Q: The target is a cobalamin biosynthesis protein from Bacillales, possibly just one domain of it: MTTWNLSETKHHVLICNGSSCMRKGGEEATQAFRDEITKLDLDSTIHTTRTRCNGRCKDACVAIVYPEGTWYKGLTPELSREIVQQHLVKGEIVEEAVIYQYENNSFTPPVNSKSIKGIEKPVKENV

The starting binder is a nanobody: DVQLVESGGGLVQPGGSLRLSCAASESIFRGNPMAWYRQGPGEQRELVAVISSQGYALYADSVKGRFTISRDNAKNMVYLLMSNLRPEDTAVYYCNRIGYGPWGQGTQVTVSS

Predicted complex (target, then binder):
Amino acid sequence: MTTWNLSETKHHVLICNGSSCMRKGGEEATQAFRDEITKLDLDSTIHTTRTRCNGRCKDACVAIVYPEGTWYKGLTPELSREIVQQHLVKGEIVEEAVIYQYENNSFTPPVNSKSIKGIEKPVKENV
Amino acid sequence: DVQLVESGGGLVQPGGSLRLSCAASESIFRGNPMAWYRQGPGEQRELVAVISSQGYALYADSVKGRFTISRDNAKNMVYLLMSNLRPEDTAVYYCNRIGYGPWGQGTQVTVSS
Repeated sequence: MTTWNLSETKHHVLICNGSSCMRKGGEEATQAFRDEITKLDLDSTIHTTRTRCNGRCKDACVAIVYPEGTWYKGLTPELSREIVQQHLVKGEIVEEAVIYQYENNSFTPPVNSKSIKGIEKPVKENV
Repeated sequence: DVQLVESGGGLVQPGGSLRLSCAASESIFRGNPMAWYRQGPGEQRELVAVISSQGYALYADSVKGRFTISRDNAKNMVYLLMSNLRPEDTAVYYCNRIGYGPWGQGTQVTVSS
């Protein structure tokens, strides 16, 4: 059990370790993510968290990058390393792997994306 | 209190070479990824290259194959060897630790066409 000092953190990455993502190589993708961060001496500026299911299982394995709010799909070890190098170090989002971006106060798919829409959430009526 | 000092800039013709140097305080340098950034006139500061304490380097696409970042951990020094310089490389060059806020004065590189 560890309590980290996060004061120097510039990016927080949530890496889905839910059942579907783990079946799609989520452990290997997580380890590649963390190994690349350590290789670049970025452990103090990039924090990673293993999560349970994030509700996008058909896009497995997913990762979410903050502060931008970027959701990535189809993580492999190669894509994990690419996200560290391009997005987290160079500031260039890996566009072809994006499911959602946070823009205009909402999470939206990229323009002309073939992203899976997913199941509509229930609407509660107020009377 | 001087913590980051860049040097080695100058005026050079297209195709030429320069070697930039950066002296950093131990607290900034030791065990940290060091980087070179640049800022052209009216532009935002952009990453050029980064090097880990163990020598693993990454480069912006615009400088790959032309620039080489290196470091001397015993002297707390970072270097940028710039080759085949182009007018678009004209900028003030800064070194820093990734994620550190304070900046040095930078060193001007001017590539005249």

How does it sit on the target?

A: The structures and binding effects described here are all computed, not measured. Numbering runs sequentially along each chain, without an antibody scheme.

The binder's CDR2 loop makes many of the contacts. Its Ser52 hydrogen-bonds to the backbone of target Lys39, and its Ser53 to target Asp41. Binder Tyr56 lies against target Lys39 and Leu40 and hydrogen-bonds to Glu36 and Gln85, while binder Leu58 covers target Leu40, Gln85 and Val89. Binder Pro33 in CDR1 and Ile98 in CDR3 both touch target Leu42, and binder Leu47, Tyr59 and Asp61 meet target Lys90.

Q: What does the first round, I28T/P33A/I98L/Y100F, do?

A: Predicted affinity rises, and this design becomes the baseline. In CDR1, binder Ala33 makes a backbone hydrogen bond to target Asp41, while position 28 stays out of contact. In CDR3, Leu98 reaches target Val89 as well as Leu42, and Phe100 rests on target Glu8 and Thr45, where tyrosine had no steady partner. Binder Arg97 and Gly99 also gain hydrogen bonds, to target Ser44 and Lys10 respectively. A better-seated CDR3 may explain the gain, but no single substitution can take the credit.

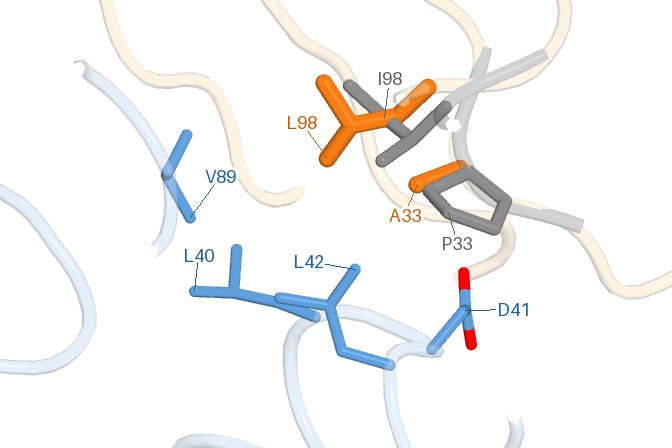
P33A and I98L beside target Leu40, Asp41, Leu42 and Val89, with old side chains gray, new ones orange and target residues blue. Only one of the repeated predictions is pictured each time, with dashes for its possible hydrogen bonds; some don't hold up in repeat predictions, and the text doesn't count them.

Q: What about S52N, in CDR2?

A: The modelled interaction gets much weaker. Binder Asn52 keeps serine's contacts with target Lys39 and Leu40, but backbone hydrogen bonds disappear elsewhere, from binder Ala33 to target Asp41 and from binder Gly99 to target Lys10. The larger side chain may nudge the binder out of register.

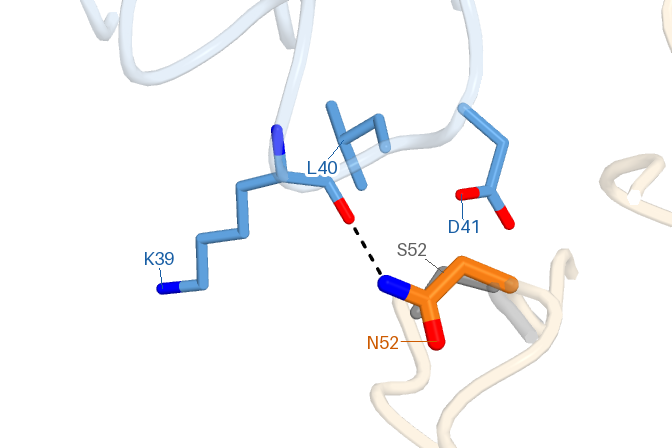
S52N with target Lys39, Leu40 and Asp41.

Q: And V50L/S52T/L58M/R97S together?

A: Predicted affinity falls sharply, and the binder has no reliable placement, so new contacts cannot be read. Binder Val50 only grazes target Val89 in the baseline, but the other substitutions disturb working positions: Ser52 and Leu58 on target Leu40, and Arg97, which forms a salt bridge with target Glu8. Their separate effects are unknown.

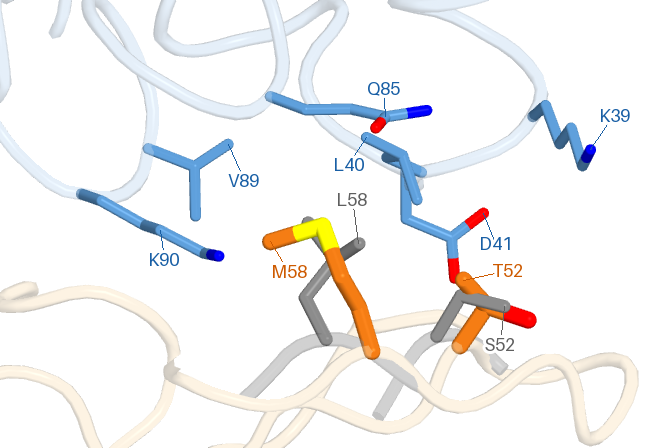
L58M and S52T among target Lys39, Leu40, Asp41, Gln85, Val89 and Lys90.

Q: How does A33V fare?

A: It weakens the modelled interaction. Binder Val33 touches target Leu42 but lacks alanine's backbone hydrogen bond to Asp41. Binder Leu98 loses its own contact with target Leu42, although binder Val50 settles against target Val89. The branched valine may compete with CDR3 for space.

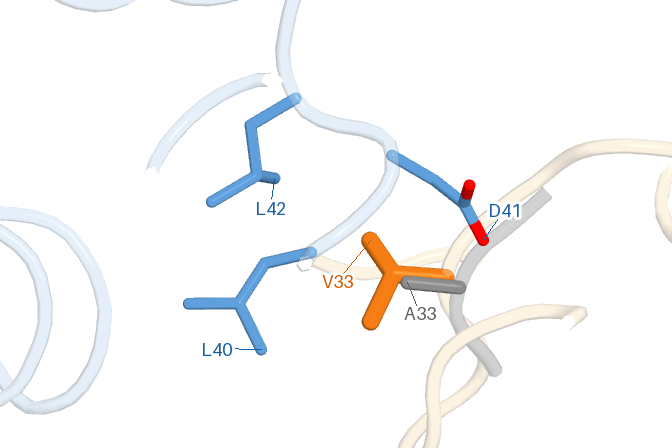
A33V next to target Leu40, Asp41 and Leu42.

Q: What happens with R97H, in CDR3?

A: Predicted affinity falls. Binder Arg97 pairs with target Glu8 and hydrogen-bonds to Ser44, whereas histidine finds no lasting partner. The backbone bond to target Lys10 also shifts from binder Gly99 to Leu98. Histidine is shorter and mostly uncharged, so the site probably needs arginine's reach and positive charge.

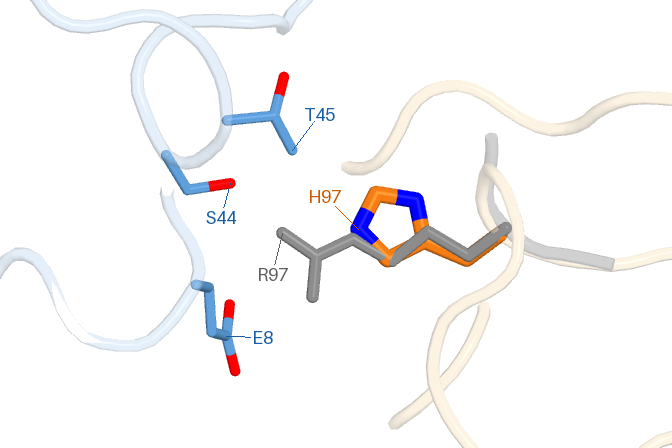
R97H with target Glu8, Ser44 and Thr45.

Q: And N32Y, in CDR1?

A: The modelled interaction gets weaker. Binder Asn32 only brushes target Asp41, and tyrosine brushes Asp41 and Ser44. The ring gains no firm contact, but these light touches do not explain the loss.

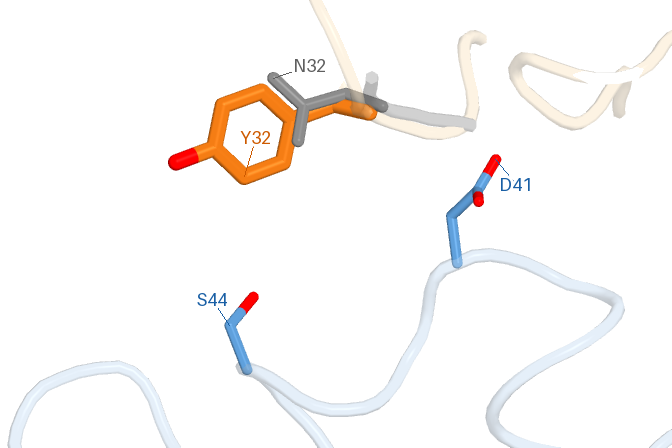
N32Y near target Asp41 and Ser44.

Q: What comes of S52W/L58N/R97L/F100W?

A: A large fall in predicted affinity, with no dependable pose. On the binder, tryptophans replace the small Ser52 and the ring of Phe100, polar asparagine replaces Leu58 over target Leu40 and Val89, and Leu97 cannot form a salt bridge with target Glu8. Any of these could contribute.

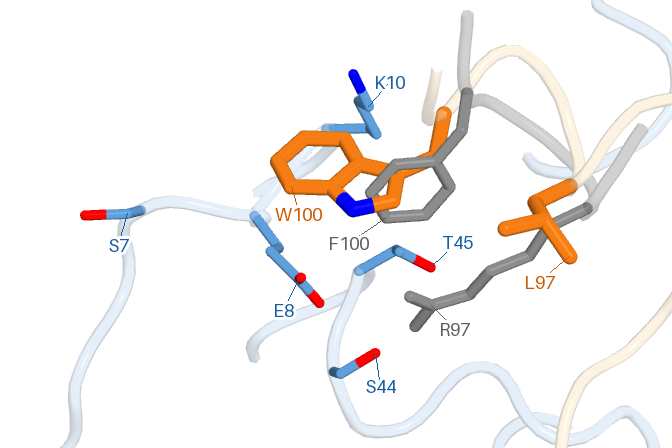
F100W and R97L laid onto the baseline's pose, with target Ser7, Glu8, Lys10, Ser44 and Thr45.

Q: How about S52G/S53R/Y56H/F100W?

A: The modelled interaction becomes far weaker. Binder Arg53 gains a salt bridge with target Asp41, and binder His56 still lies on target Lys39 and Leu40. However, binder Gly52 loses serine's hydrogen bond to target Lys39, Trp100 keeps target Glu8 but not Thr45, and Ala33 lets go of target Asp41. A new charge pair does not guarantee a better design when other contacts go.

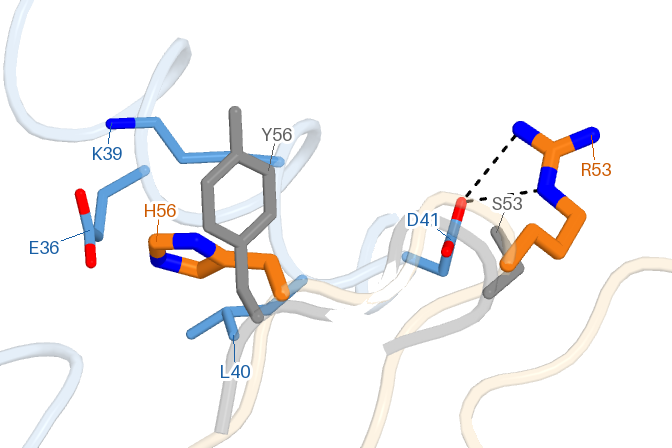
Y56H and S53R beside target Glu36, Lys39, Leu40 and Asp41.

Q: What does Y56I do alone?

A: Predicted affinity drops. Binder Tyr56 spans target Lys39 and Leu40, while isoleucine reaches only Lys39. Being hydrophobic seems insufficient here, and the breadth of the ring probably matters.

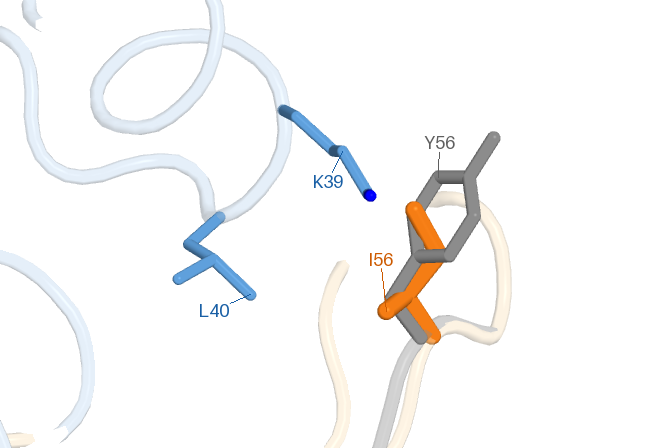
Y56I with target Lys39 and Leu40.

Q: And Y56S at the same position?

A: Here predicted affinity falls a long way. Binder Ser56 hardly reaches target Lys39 or Leu40, and binder Ala33 loses its bond to target Asp41. Tyrosine, isoleucine and serine cover progressively less of this patch and rank in that order, which suggests that coverage counts.

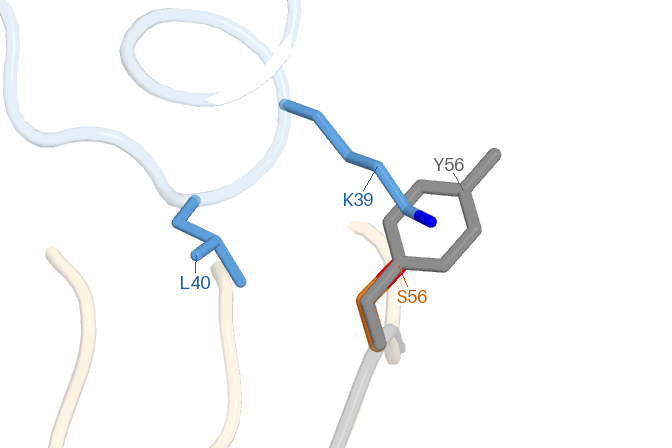
Y56S with target Lys39 and Leu40.

Q: What is the result of G31R/A33K/S53N/L58R?

A: The modelled interaction is much weaker, and the binder's position is too uncertain to assign contacts. Binder positions 31, 33 and 53 all lie by target Asp41 in the baseline, so larger side chains may crowd that spot. Binder Arg58 also brings a charge to a position facing hydrophobic target Leu40 and Val89. Neither explanation is isolated.

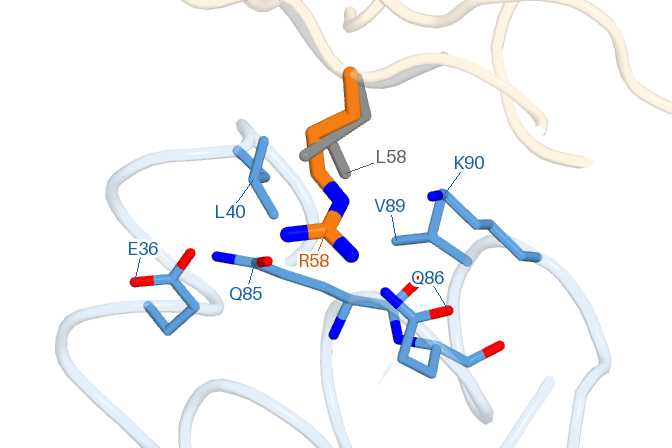
L58R laid onto the baseline's pose, with target Glu36, Leu40, Gln85, Gln86, Val89 and Lys90.

Q: And S53Y/Y56W/R97T/F100K?

A: Predicted affinity falls steeply. Binder Tyr53 keeps the backbone bond to target Asp41 but loses the one from serine's side chain, and binder Trp56 touches target Lys39 without Leu40. Binder Thr97 gives up arginine's links to target Glu8 and Ser44. Binder Lys100 forms its own salt bridge with Glu8, apparently too little to compensate.

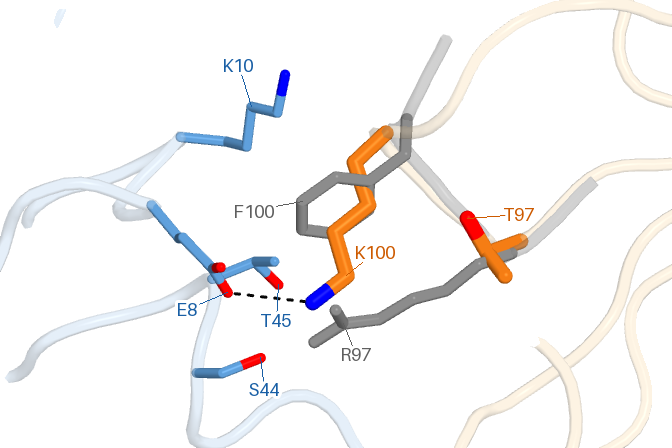
F100K and R97T with target Glu8, Lys10, Ser44 and Thr45.

Q: What does G99L do in CDR3?

A: The modelled interaction gets stronger, so Leu99 joins the baseline. Binder position 99 trades glycine's backbone hydrogen bond to target Lys10 for packing against target Thr45. Binder Ala33 sits more snugly on target Asp41, while binder Leu58 slips off target Val89 and binder Asp61 is no longer near the like-charged target Glu92. Leucine probably fills space that glycine leaves empty, though these shifts may also matter.

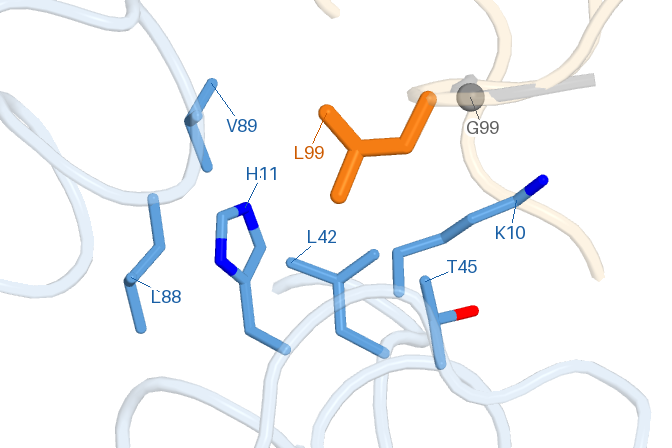
G99L among target Lys10, His11, Leu42, Thr45, Leu88 and Val89.

Q: From that baseline, how does G31K/Y56E/R97F/F100L fare?

A: It brings a large drop in predicted affinity. In this baseline, binder Tyr56 hydrogen-bonds to target Glu36 and Gln85. Glutamate loses both bonds and the Leu40 contact, and may be repelled by Glu36. Binder Phe97 has no steady partner, and Leu100 only skims the target where phenylalanine rests on Glu8 and Lys10. Binder Leu99 shifts from target Thr45 to Leu42, while Lys31, like glycine, just grazes target Asp41. The blame cannot be divided.

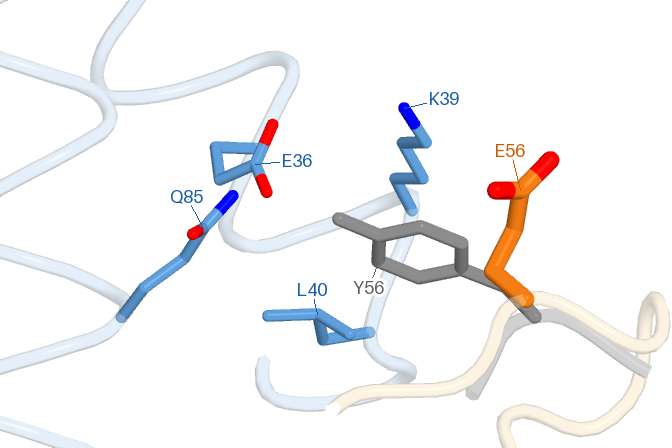
Y56E with target Glu36, Lys39, Leu40 and Gln85.

Q: What about G31N/Y56W/Y59H/F100M?

A: The modelled interaction weakens. Binder Trp56 covers target Lys39 and Leu40 but lacks tyrosine's hydrogen bonds. Binder His59 loses the backbone bond to target Lys90, and Met100 keeps target Lys10 but not Glu8. Binder Leu58 comes off target Leu40, Leu99 adds target Leu42, and position 31 remains marginal. Several modest losses may be adding up.

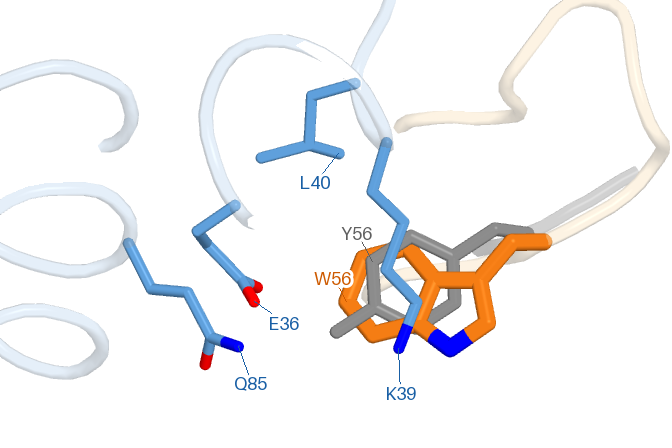
Y56W with target Glu36, Lys39, Leu40 and Gln85.

Q: And A33P, restoring the starting residue?

A: Predicted affinity is essentially unchanged, and the baseline keeps alanine. Binder Pro33 gives up the backbone hydrogen bond to target Asp41 but lies against both Asp41 and Leu42. That bond therefore seems dispensable when a compact residue fits well, and P33A may have contributed little to the first round's gain.

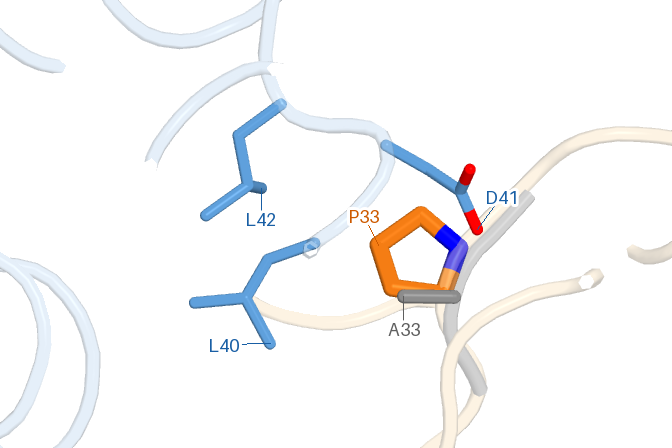
A33P next to target Leu40, Asp41 and Leu42.

Q: What does A33Y do there?

A: The modelled interaction gets far weaker, and no trustworthy pose emerges. Binder Ala33 sits directly against target Asp41, probably leaving no room for a ring. That fits the series, in which alanine and proline do equally well, valine worse and tyrosine much worse.

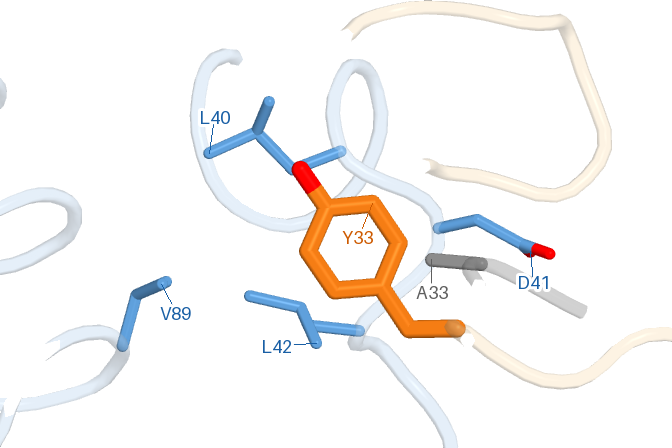
A33Y with target Leu40, Asp41, Leu42 and Val89.

Q: Which design is best overall?

A: The one carrying I28T/P33A/I98L/G99L/Y100F. Its predicted affinity is far above the starting design's, and its interface is modelled with confidence.

Its sequence is: DVQLVESGGGLVQPGGSLRLSCAASESTFRGNAMAWYRQGPGEQRELVAVISSQGYALYADSVKGRFTISRDNAKNMVYLLMSNLRPEDTAVYYCNRLLFGPWGQGTQVTVSS

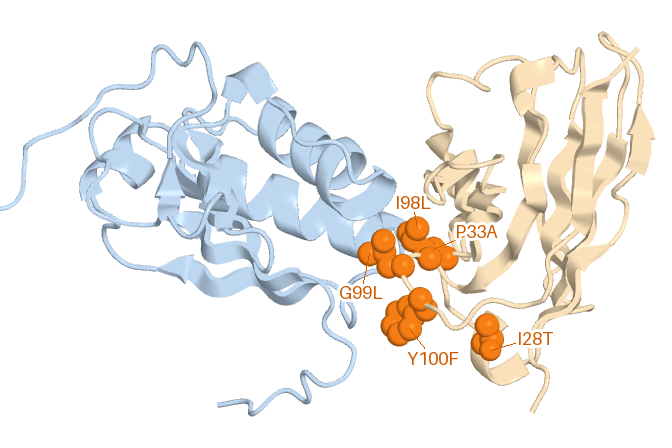
The whole final complex, with the target pale blue, the binder pale orange and side chains that differ from the start as orange spheres.

Q: So what does this target want from a binder?

A: Around target Lys39 to Leu42, the predictions favor small binder residues: alanine or proline at 33 and serine at 52. Binder Ser53 bonds to target Asp41, though it is never varied alone. Binder position 56 does best with tyrosine, whose ring covers target Lys39 and Leu40 and whose hydroxyl can reach Glu36 and Gln85. The best design also keeps Leu58 on target Leu40 and Gln85, with Leu47 and Tyr59 at target Lys90.

In CDR3, the predictions favor Arg97 for target Glu8 and Ser44, followed by a hydrophobic stretch: Leu98 on target Leu42 and Val89, Leu99 on Thr45, and Phe100 on Glu8 and Lys10. Within that stretch, only Leu99 has its benefit isolated.

The changes to avoid, on the same computed evidence, are bulk at binder positions 32, 33 and 52, loss of the ring at 56, and removal of the arginine at 97.